The starting design is a nanobody against a bacterial DUF3842 family protein.

Target: MNIGVIDGMGGGLGSQIIESLKKEIDDSVKIIALGVNSGATMNMIRAGAHKGATGENAIKVSVGDLDIITGPLGIIIPNSMMGEITPGVAEAVASCRGKKFLLCINQPHVELIDVENKPVSVLIKELVQRIKDYIKSKTC

Starting nanobody: DVQLVESGGGLVQPGGSLRLSCAASESISTIRLMAWYRQGPGEQRELVAVILKDGSTYYADSVKGRFTISRDNAKNMVYLLMSNLRPEDTAVYYCNRDKNGPWGQGTQVTVSS

A model of the two together, with the target as the first chain:
């Protein structure tokens, strides 16, 4: 079972997700940090990811091996994160087989109808619980 | 608790090389992550290089290709080999691990023409 955490900028959201996953998910579930830049990758590795890779090609190759993908909604939106998410990255992430668990944070051009505005810490707790439930449904 | 002591800093000309050392008071063989950080004058401390227990390494873009992090578990040492040094590499360099540990005094690296 491989969880990919994809993020850009400084990797802050991705790092918070990883910290919470490491507290709640068994270490046999591998967490792969995929940063669009080196800073994001290193910060996510420091947060507890088992391994990582950086850049568009690394992300495109890696997403085929992921069972779960998580991070900000922007990872499937072309040209998001001030252009760090290229159309190629967004397409590869959105099209891959892994189940996406995404948070709508820092997406001023996108409004999701019927989604409550909650503190990031609350959203991450809900995210991790949904990922836990999904993993259990695949191993029973 | 593991105590970490940095050494090996000094004054060097641009293009020069230095090797920093981080001595640990206890075994580091089970520590998941060892890292080097640096803090330049008036700047925030930044993560420079990471080495995992399995030997995997990760670098900031600003130092990739010029710096090499390594660990010697038998000697309880972590190293940072810095080559082709630039004035912007001038900073106090710190070693740390994957936990929120206290920061040591660091070792000063000054790159000056």
């Amino acid at each position: 079972m491989n969880i990919g955490v994809i993020d850009g900028m400084g990797g802050g959201l991705g790092s918070q997700i990883i910290e919470s996953l490491k507290k709640e998910i068994d270490d046999s579930v591998k967490i792969i940090a995929l940063g669009v830049n080196s800073g994001a990758t290193m910060n996510m590795i420091r947060a507890g990811a088992h391994k990582g890779a950086t850049g568009e090609n690394a992300i495109k190759v890696s997403v085929g091996d992921l069972d779960i993908i998580t991070g900000p909604l922007g990872i499937i939106i072309p040209n998001s994160m001030m252009g760090e998410i290229t159309p190629g990255v967004a397409e590869a992430v959105a099209s891959c087989r892994g189940k996406k668990f995404l948070l709508c944070i820092n997406q001023p051009h996108v409004e999701l109808i019927d989604v409550e505005n909650k503190p990031v810490s609350v959203l991450i707790k809900e995210l991790v619980q949904r990922i836990k439930d999904y993993i259990k449904s695949k191993t029973c | 608790d593991v105590q970490l002591v940095e050494s090996g800093g000094g004054l060097v000309q641009p293009g020069g090389s230095l090797r920093l050392s981080c001595a640990a008071s206890e075994s580091i063989s089970t520590i998941r992550l060892m890292a080097w950080y640096r803090q330049g004058p008036g700047e925030q401390r930044e993560l420079v290089a990471v080495i995992l227990k399995d030997g995997s390494t990760y670098y900031a873009d600003s130092v990739k290709g010029r710096f090499t992090i390594s660990r010697d578990n038998a000697k309880n040492m972590v190293y940072l080999l810095m080559s082709n040094l630039r004035p912007e590499d001038t900073a106090v360099y710190y070693c740390n691990r994957d936990k929120n540990g206290p920061w040591g005094q660091g070792t000063q690296v000054t790159v000056s023409s």

Numbering runs sequentially along each chain, not by an antibody scheme. The nanobody sits against a helical stretch of the target that includes Met42, Ile45 and Arg46. It makes contact through Arg32 and Leu33 in CDR1, Leu52 and Tyr58 in CDR2, and framework residues Leu47, Asp61 and Lys64.

All structures and outcomes here are computed, and none comes from an assay. Every swap is in the nanobody, and each variant is built on and compared with the reference, the best design so far.

## Variant 1

Arg32 hydrogen-bonds to the target's backbone at Ile45, Arg46 and Ala49 and rests on Gly48. Tyr58 lies against target Met42, Ile45 and Gly52, hydrogen-bonding to the Gly52 backbone. What does Arg32Asn + Tyr58Ile do?

It is predicted to impair binding severely, and no reliable pose emerges. Asparagine probably lacks arginine's reach, while isoleucine has neither ring nor hydroxyl.

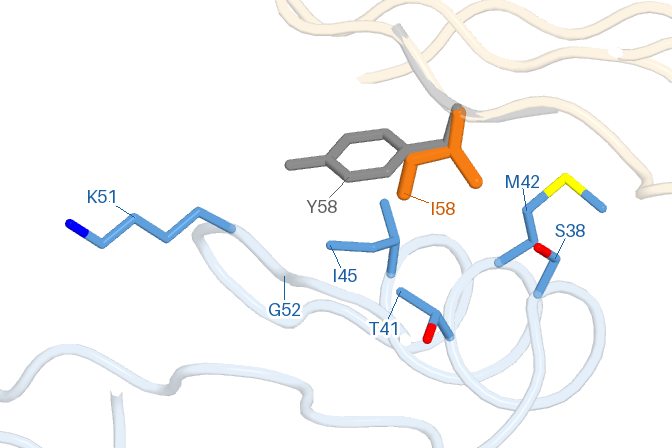
Tyr58Ile laid onto the reference pose near target Met42, Ile45 and Gly52, with the old side chain gray, the new one orange and target residues blue. Only one of the repeated predictions is pictured each time, with dashes for its possible hydrogen bonds; the text goes by what most predictions agree on, which may be fewer bonds.

## Variant 2

Leu52 touches target Ile45, Tyr58 covers the Met42 patch, and Tyr59 grazes target Ser38 and Met42. How does Leu52Ile + Tyr58Ser + Tyr59Leu fare?

It ranks far lower, with its placement uncertain. Serine would leave much of the hydrophobic patch uncovered, although the three swaps cannot be separated.

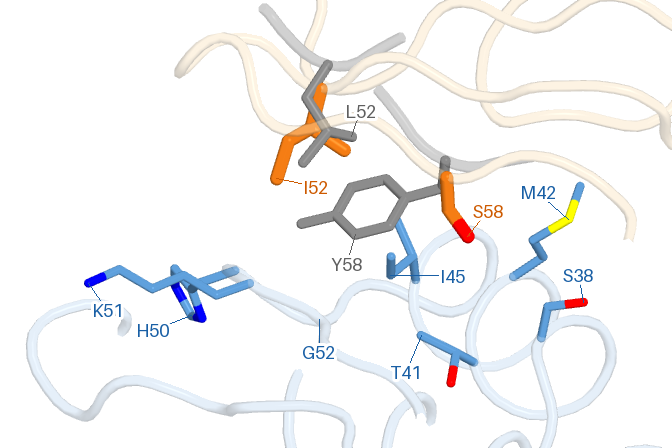
Tyr58Ser and Leu52Ile beside target Met42, Ile45 and Gly52.

## Variant 3

Leu33 nestles against target Ile45 and Arg46. What follows from Arg32Glu + Leu33Phe + Tyr58Asp, which also replaces two hydrogen-bonding residues?

A much weaker binder is expected, without a dependable pose. Glutamate cannot donate hydrogen bonds to backbone carbonyls as arginine can, and aspartate probably suits the greasy patch poorly.

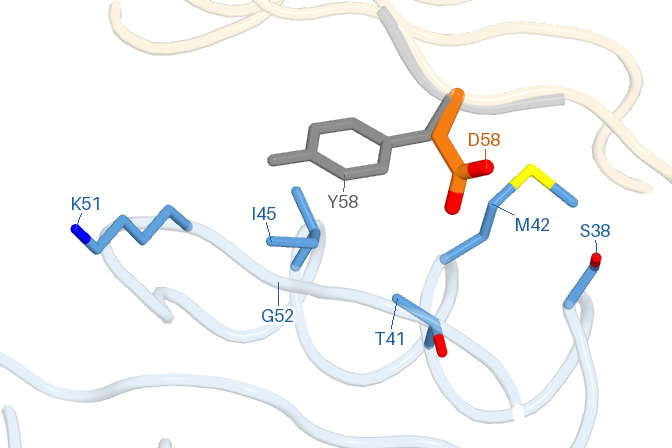
Tyr58Asp laid onto the reference pose, near target Met42, Ile45 and Gly52.

## Variant 4

Leu33 and Tyr58 both touch target Ile45. What is the effect of Leu33Trp + Tyr58Asn?

The modelled interaction gets far weaker and has no clear geometry. Tryptophan may crowd the helix, and asparagine offers little nonpolar surface.

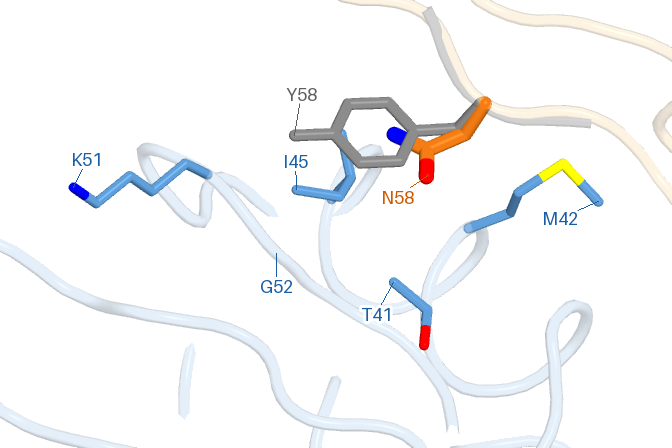
Tyr58Asn laid onto the reference pose, by target Met42, Ile45 and Gly52.

## Variant 5

Arg32His + Leu33Val changes the CDR1 pair that meets the target around Ile45 and Arg46. Where does it rank?

Far lower, and it cannot be placed with confidence. Tyr58 is intact, so changing this pair is enough, perhaps because histidine cannot reproduce arginine's hydrogen bonds.

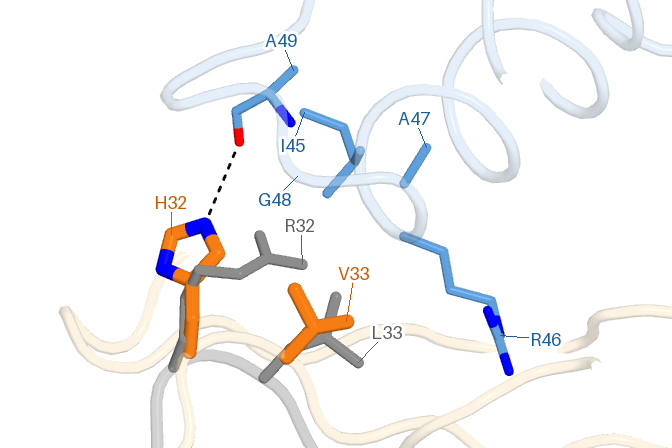
Arg32His and Leu33Val next to target Ile45, Arg46, Gly48 and Ala49.

## Variant 6

Ser29 and Thr30, in CDR1, make no lasting contact with the target. What does Ser29Ala + Thr30Asn do?

Predicted binding is essentially unchanged. The new residues also stay clear of the target, which likely explains the tolerance. The starting design remains the reference.

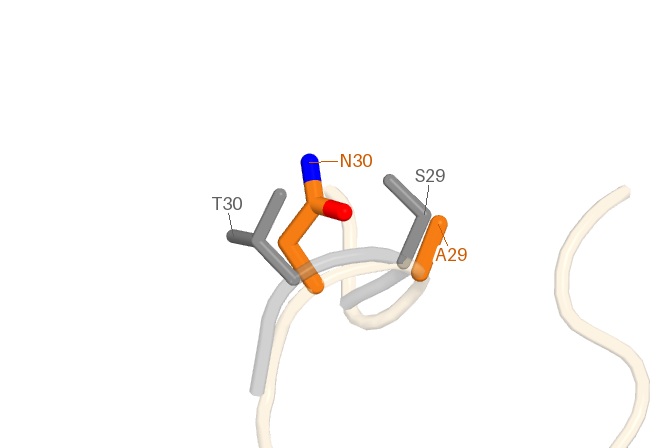
Ser29Ala and Thr30Asn, with no target residue near enough to draw.

## Variant 7

Arg32, Leu33 and Tyr58 all meet target Ile45. How does Arg32Asn + Leu33Trp + Tyr58Asp compare?

It is expected to be a far weaker binder, and its pose is unresolved. Lost reach, added bulk and a charge beside the hydrophobic patch could each contribute.

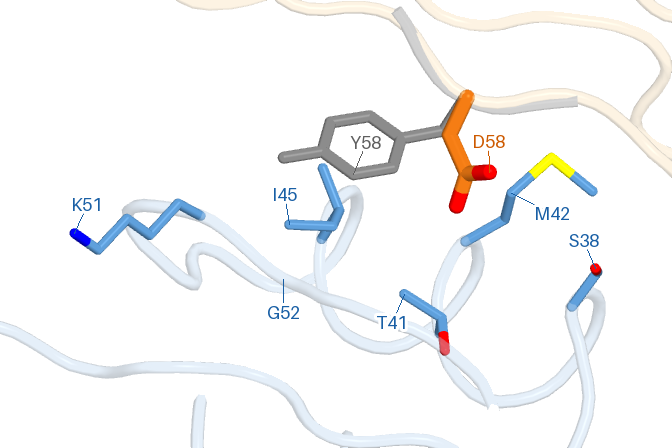
Tyr58Asp laid onto the reference pose, facing target Met42, Ile45 and Gly52.

## Variant 8

Arg32 and Tyr58 bond to the target's backbone, and Leu52 leans on its Ile45. What comes of Arg32Ser + Leu52Gln + Tyr58Phe?

Predicted binding suffers heavily, and no trustworthy pose is found. The ring at 58 survives, but removing its hydroxyl and the arginine plausibly loosens both backbone attachments.

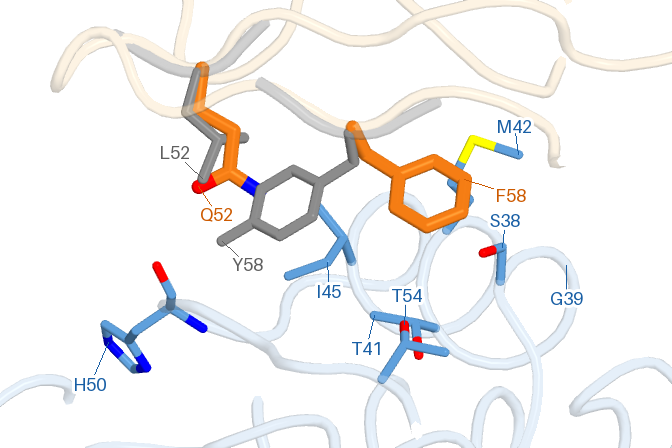
Tyr58Phe and Leu52Gln laid onto the reference pose, near target Met42, Ile45 and His50.

## Variant 9

Leu33, Leu52 and Tyr58 gather around target Ile45. What happens with Leu33Arg + Leu52Ser + Tyr58Lys?

The variant ranks much lower and has no settled position. It adds two positive charges near a helix bearing target Arg46 and strips away nonpolar cover, both likely costs.

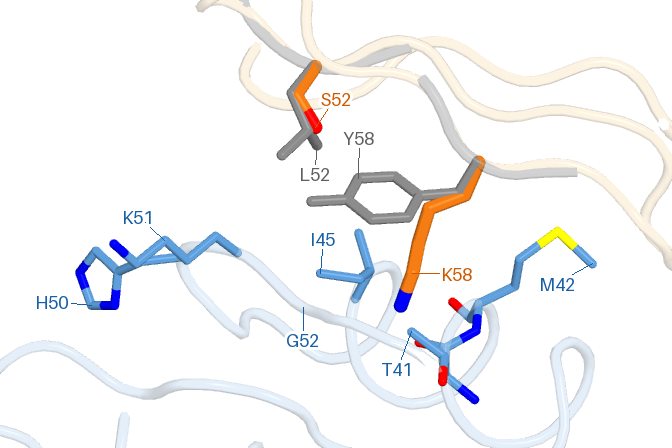
Tyr58Lys and Leu52Ser laid onto the reference pose, by target Met42, Ile45 and Lys51.

## Variant 10

Leu52, Tyr58 and, lightly, Tyr59 span the target from Ile45 to Ser38. How does Leu52Asn + Tyr58Ile + Tyr59Trp fare?

The modelled interaction weakens sharply, leaving the pose in doubt. Isoleucine's hydrophobicity may be no substitute for tyrosine's shape and hydrogen bond, though the other swaps could matter too.

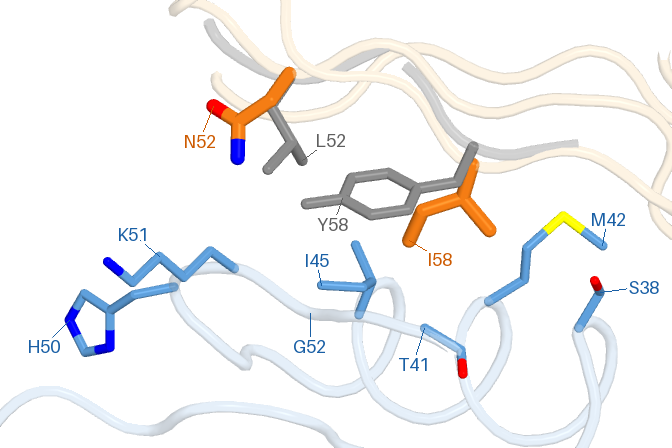
Tyr58Ile and Leu52Asn laid onto the reference pose, alongside target Met42, Ile45 and Gly52.

## Variant 11

Leu33 and Leu52 contact target Ile45, while Tyr59 skims Ser38 and Met42. What does Leu33Phe + Leu52Val + Tyr59Asp do?

It is predicted to impair binding greatly, with no convincing pose, despite keeping Arg32 and Tyr58. Crowding at 33 or the new charge at 59 may be responsible.

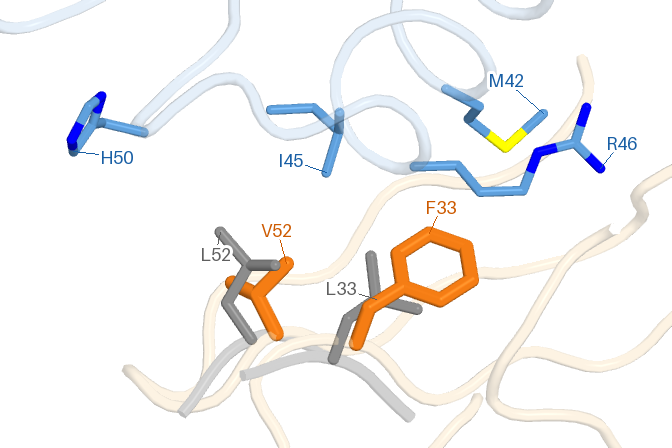
Leu33Phe and Leu52Val near target Met42, Ile45 and Arg46.

## Variant 12

Tyr58 bonds to target Gly52, and Tyr59 only brushes the surface. What does removing both hydroxyls, with Tyr58Phe + Tyr59Phe, do?

A far weaker binder is expected. Phe58 still lies against target Met42, Ile45 and Gly52 and adds Thr41, but the hydrogen bond is gone. Phe59 remains peripheral, making that lost bond the likeliest cause.

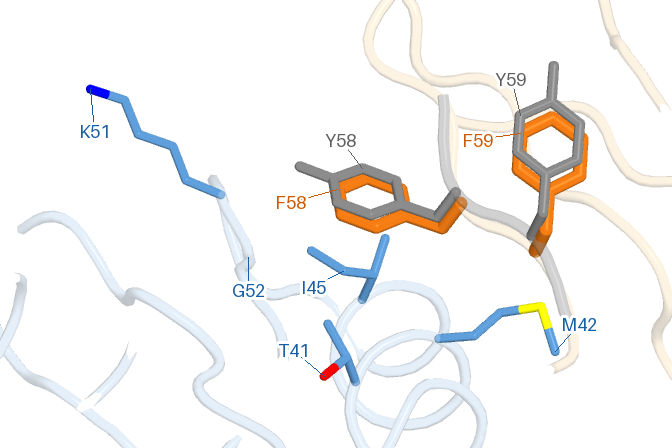
Tyr58Phe and Tyr59Phe with target Thr41, Met42, Ile45 and Gly52.

## Variant 13

Arg32, Leu52 and Tyr58 converge on target Ile45. Where does Arg32Thr + Leu52Phe + Tyr58Val rank?

Far lower. The nanobody is modelled elsewhere, with Thr32 on target Glu126 and Gln129, Phe52 on Val122, Lys125 and Glu126, and Val58 on Val122. The move probably reflects a lost grip on the original site.

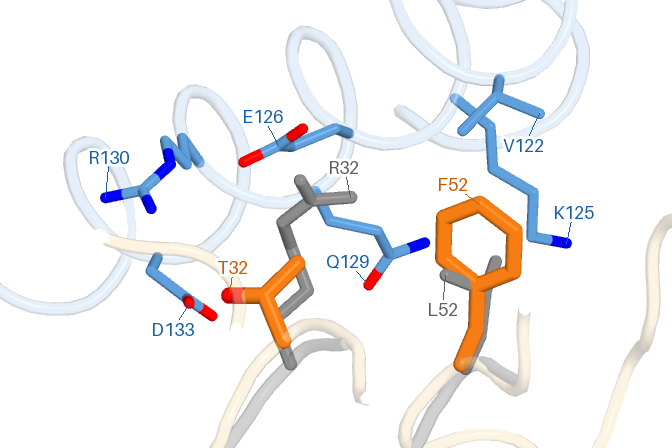
Arg32Thr and Leu52Phe near target Val122, Lys125, Glu126 and Gln129, with the reference laid onto the variant's pose.

## Variant 14

Arg32 bonds to the target's backbone around Arg46, and Tyr59 lightly meets its Ser38 and Met42. What follows from Arg32Phe + Tyr59Leu?

The modelled interaction becomes much weaker, with no firm placement. Tyr59 makes little contact, so suspicion falls on Phe32, whose side chain cannot supply those hydrogen bonds.

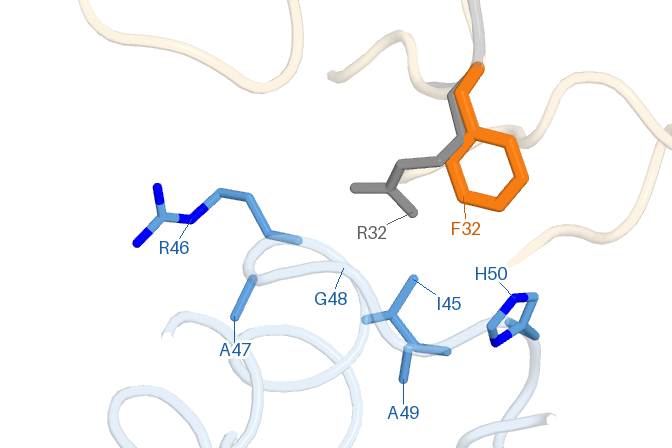
Arg32Phe laid onto the reference pose, beside target Ile45, Arg46, Gly48 and Ala49.

## Variant 15

Leu52 rests on target Ile45, and Asn100 in CDR3 has no stable contact. How does Leu52Val + Asn100Asp compare?

It is predicted to improve binding and becomes the reference. Asp100 forms a salt bridge with target Arg46, while Val52 only grazes Ile45. The nanobody's Asp61 now bonds to target Ser38 through backbone instead. The charge pairing probably drives the gain, though neither swap is tested alone.

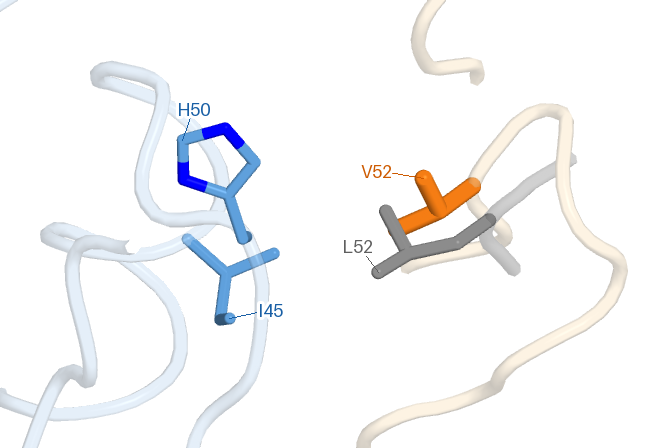
Leu52Val near target Ile45 and His50.

## Variant 16

Ile31 makes no steady contact, Leu33 lies against target Ile45 and Arg46, and Tyr59 skims Ser38 and Met42. What does Ile31Val + Leu33Thr + Tyr59Gln do to the new reference?

The variant is expected to be a stronger binder and is carried forward. Thr33 hydrogen-bonds to target Arg46 through both side chain and backbone, while Val31 stays clear and Gln59 remains marginal. The nanobody's Ala35 and Val50 now touch Arg46, and its Asp61 settles against Ser38. A small polar residue at 33 may let the arginine sit closer, though the three swaps share the credit.

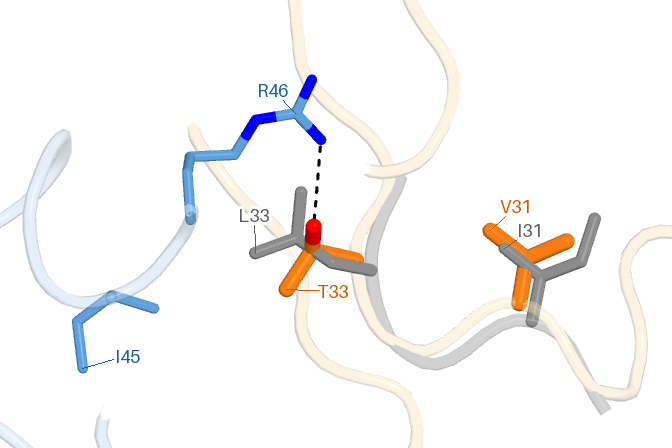
Leu33Thr and Ile31Val with target Ile45 and Arg46.

## What this target wants

The best design overall is variant 16, carrying Ile31Val + Leu33Thr + Leu52Val + Tyr59Gln + Asn100Asp. It ranks far higher than the start, and its interface is confidently predicted.

Final nanobody: DVQLVESGGGLVQPGGSLRLSCAASESISTVRTMAWYRQGPGEQRELVAVIVKDGSTYQADSVKGRFTISRDNAKNMVYLLMSNLRPEDTAVYYCNRDKDGPWGQGTQVTVSS

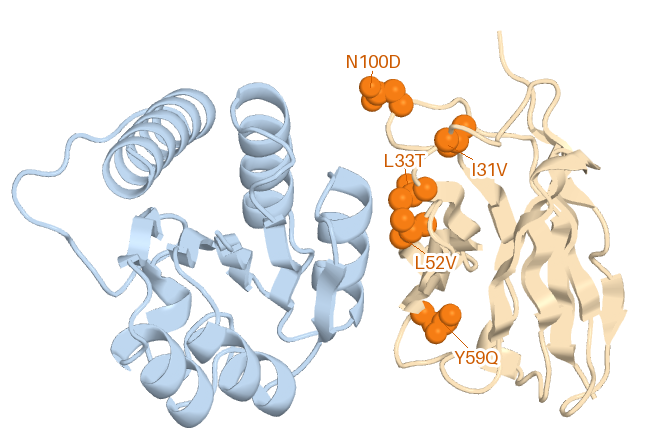
The final complex, with the target pale blue, the nanobody pale orange and side chains that differ from the start as orange spheres.

The predictions favor keeping the nanobody's Arg32, a long hydrogen-bond donor to the target's backbone at Ile45 and Arg46. They also favor Tyr58, with a ring for target Met42 and Ile45 and a hydroxyl for Gly52. Every variant replacing either ranks far lower, although always alongside other swaps. The nanobody's Leu47 and Val50 add nonpolar cover on target Met42, and its Asp61 holds Ser38.

Target Arg46 appears to reward polar partners. In the final model it hydrogen-bonds with the nanobody's Thr33, Asn96 and Arg97. Asp100 arrives with a predicted gain, but its salt bridge is not among the final contacts, where nanobody Lys99 pairs with target Glu19.

Nanobody positions 29 to 31 tolerate the modest swaps tried, 52 accepts valine and 59 accepts glutamine. The predictions argue against bulky or positive side chains at 33, and against giving up the hydrogen bonds that Arg32 and Tyr58 make to the target's backbone.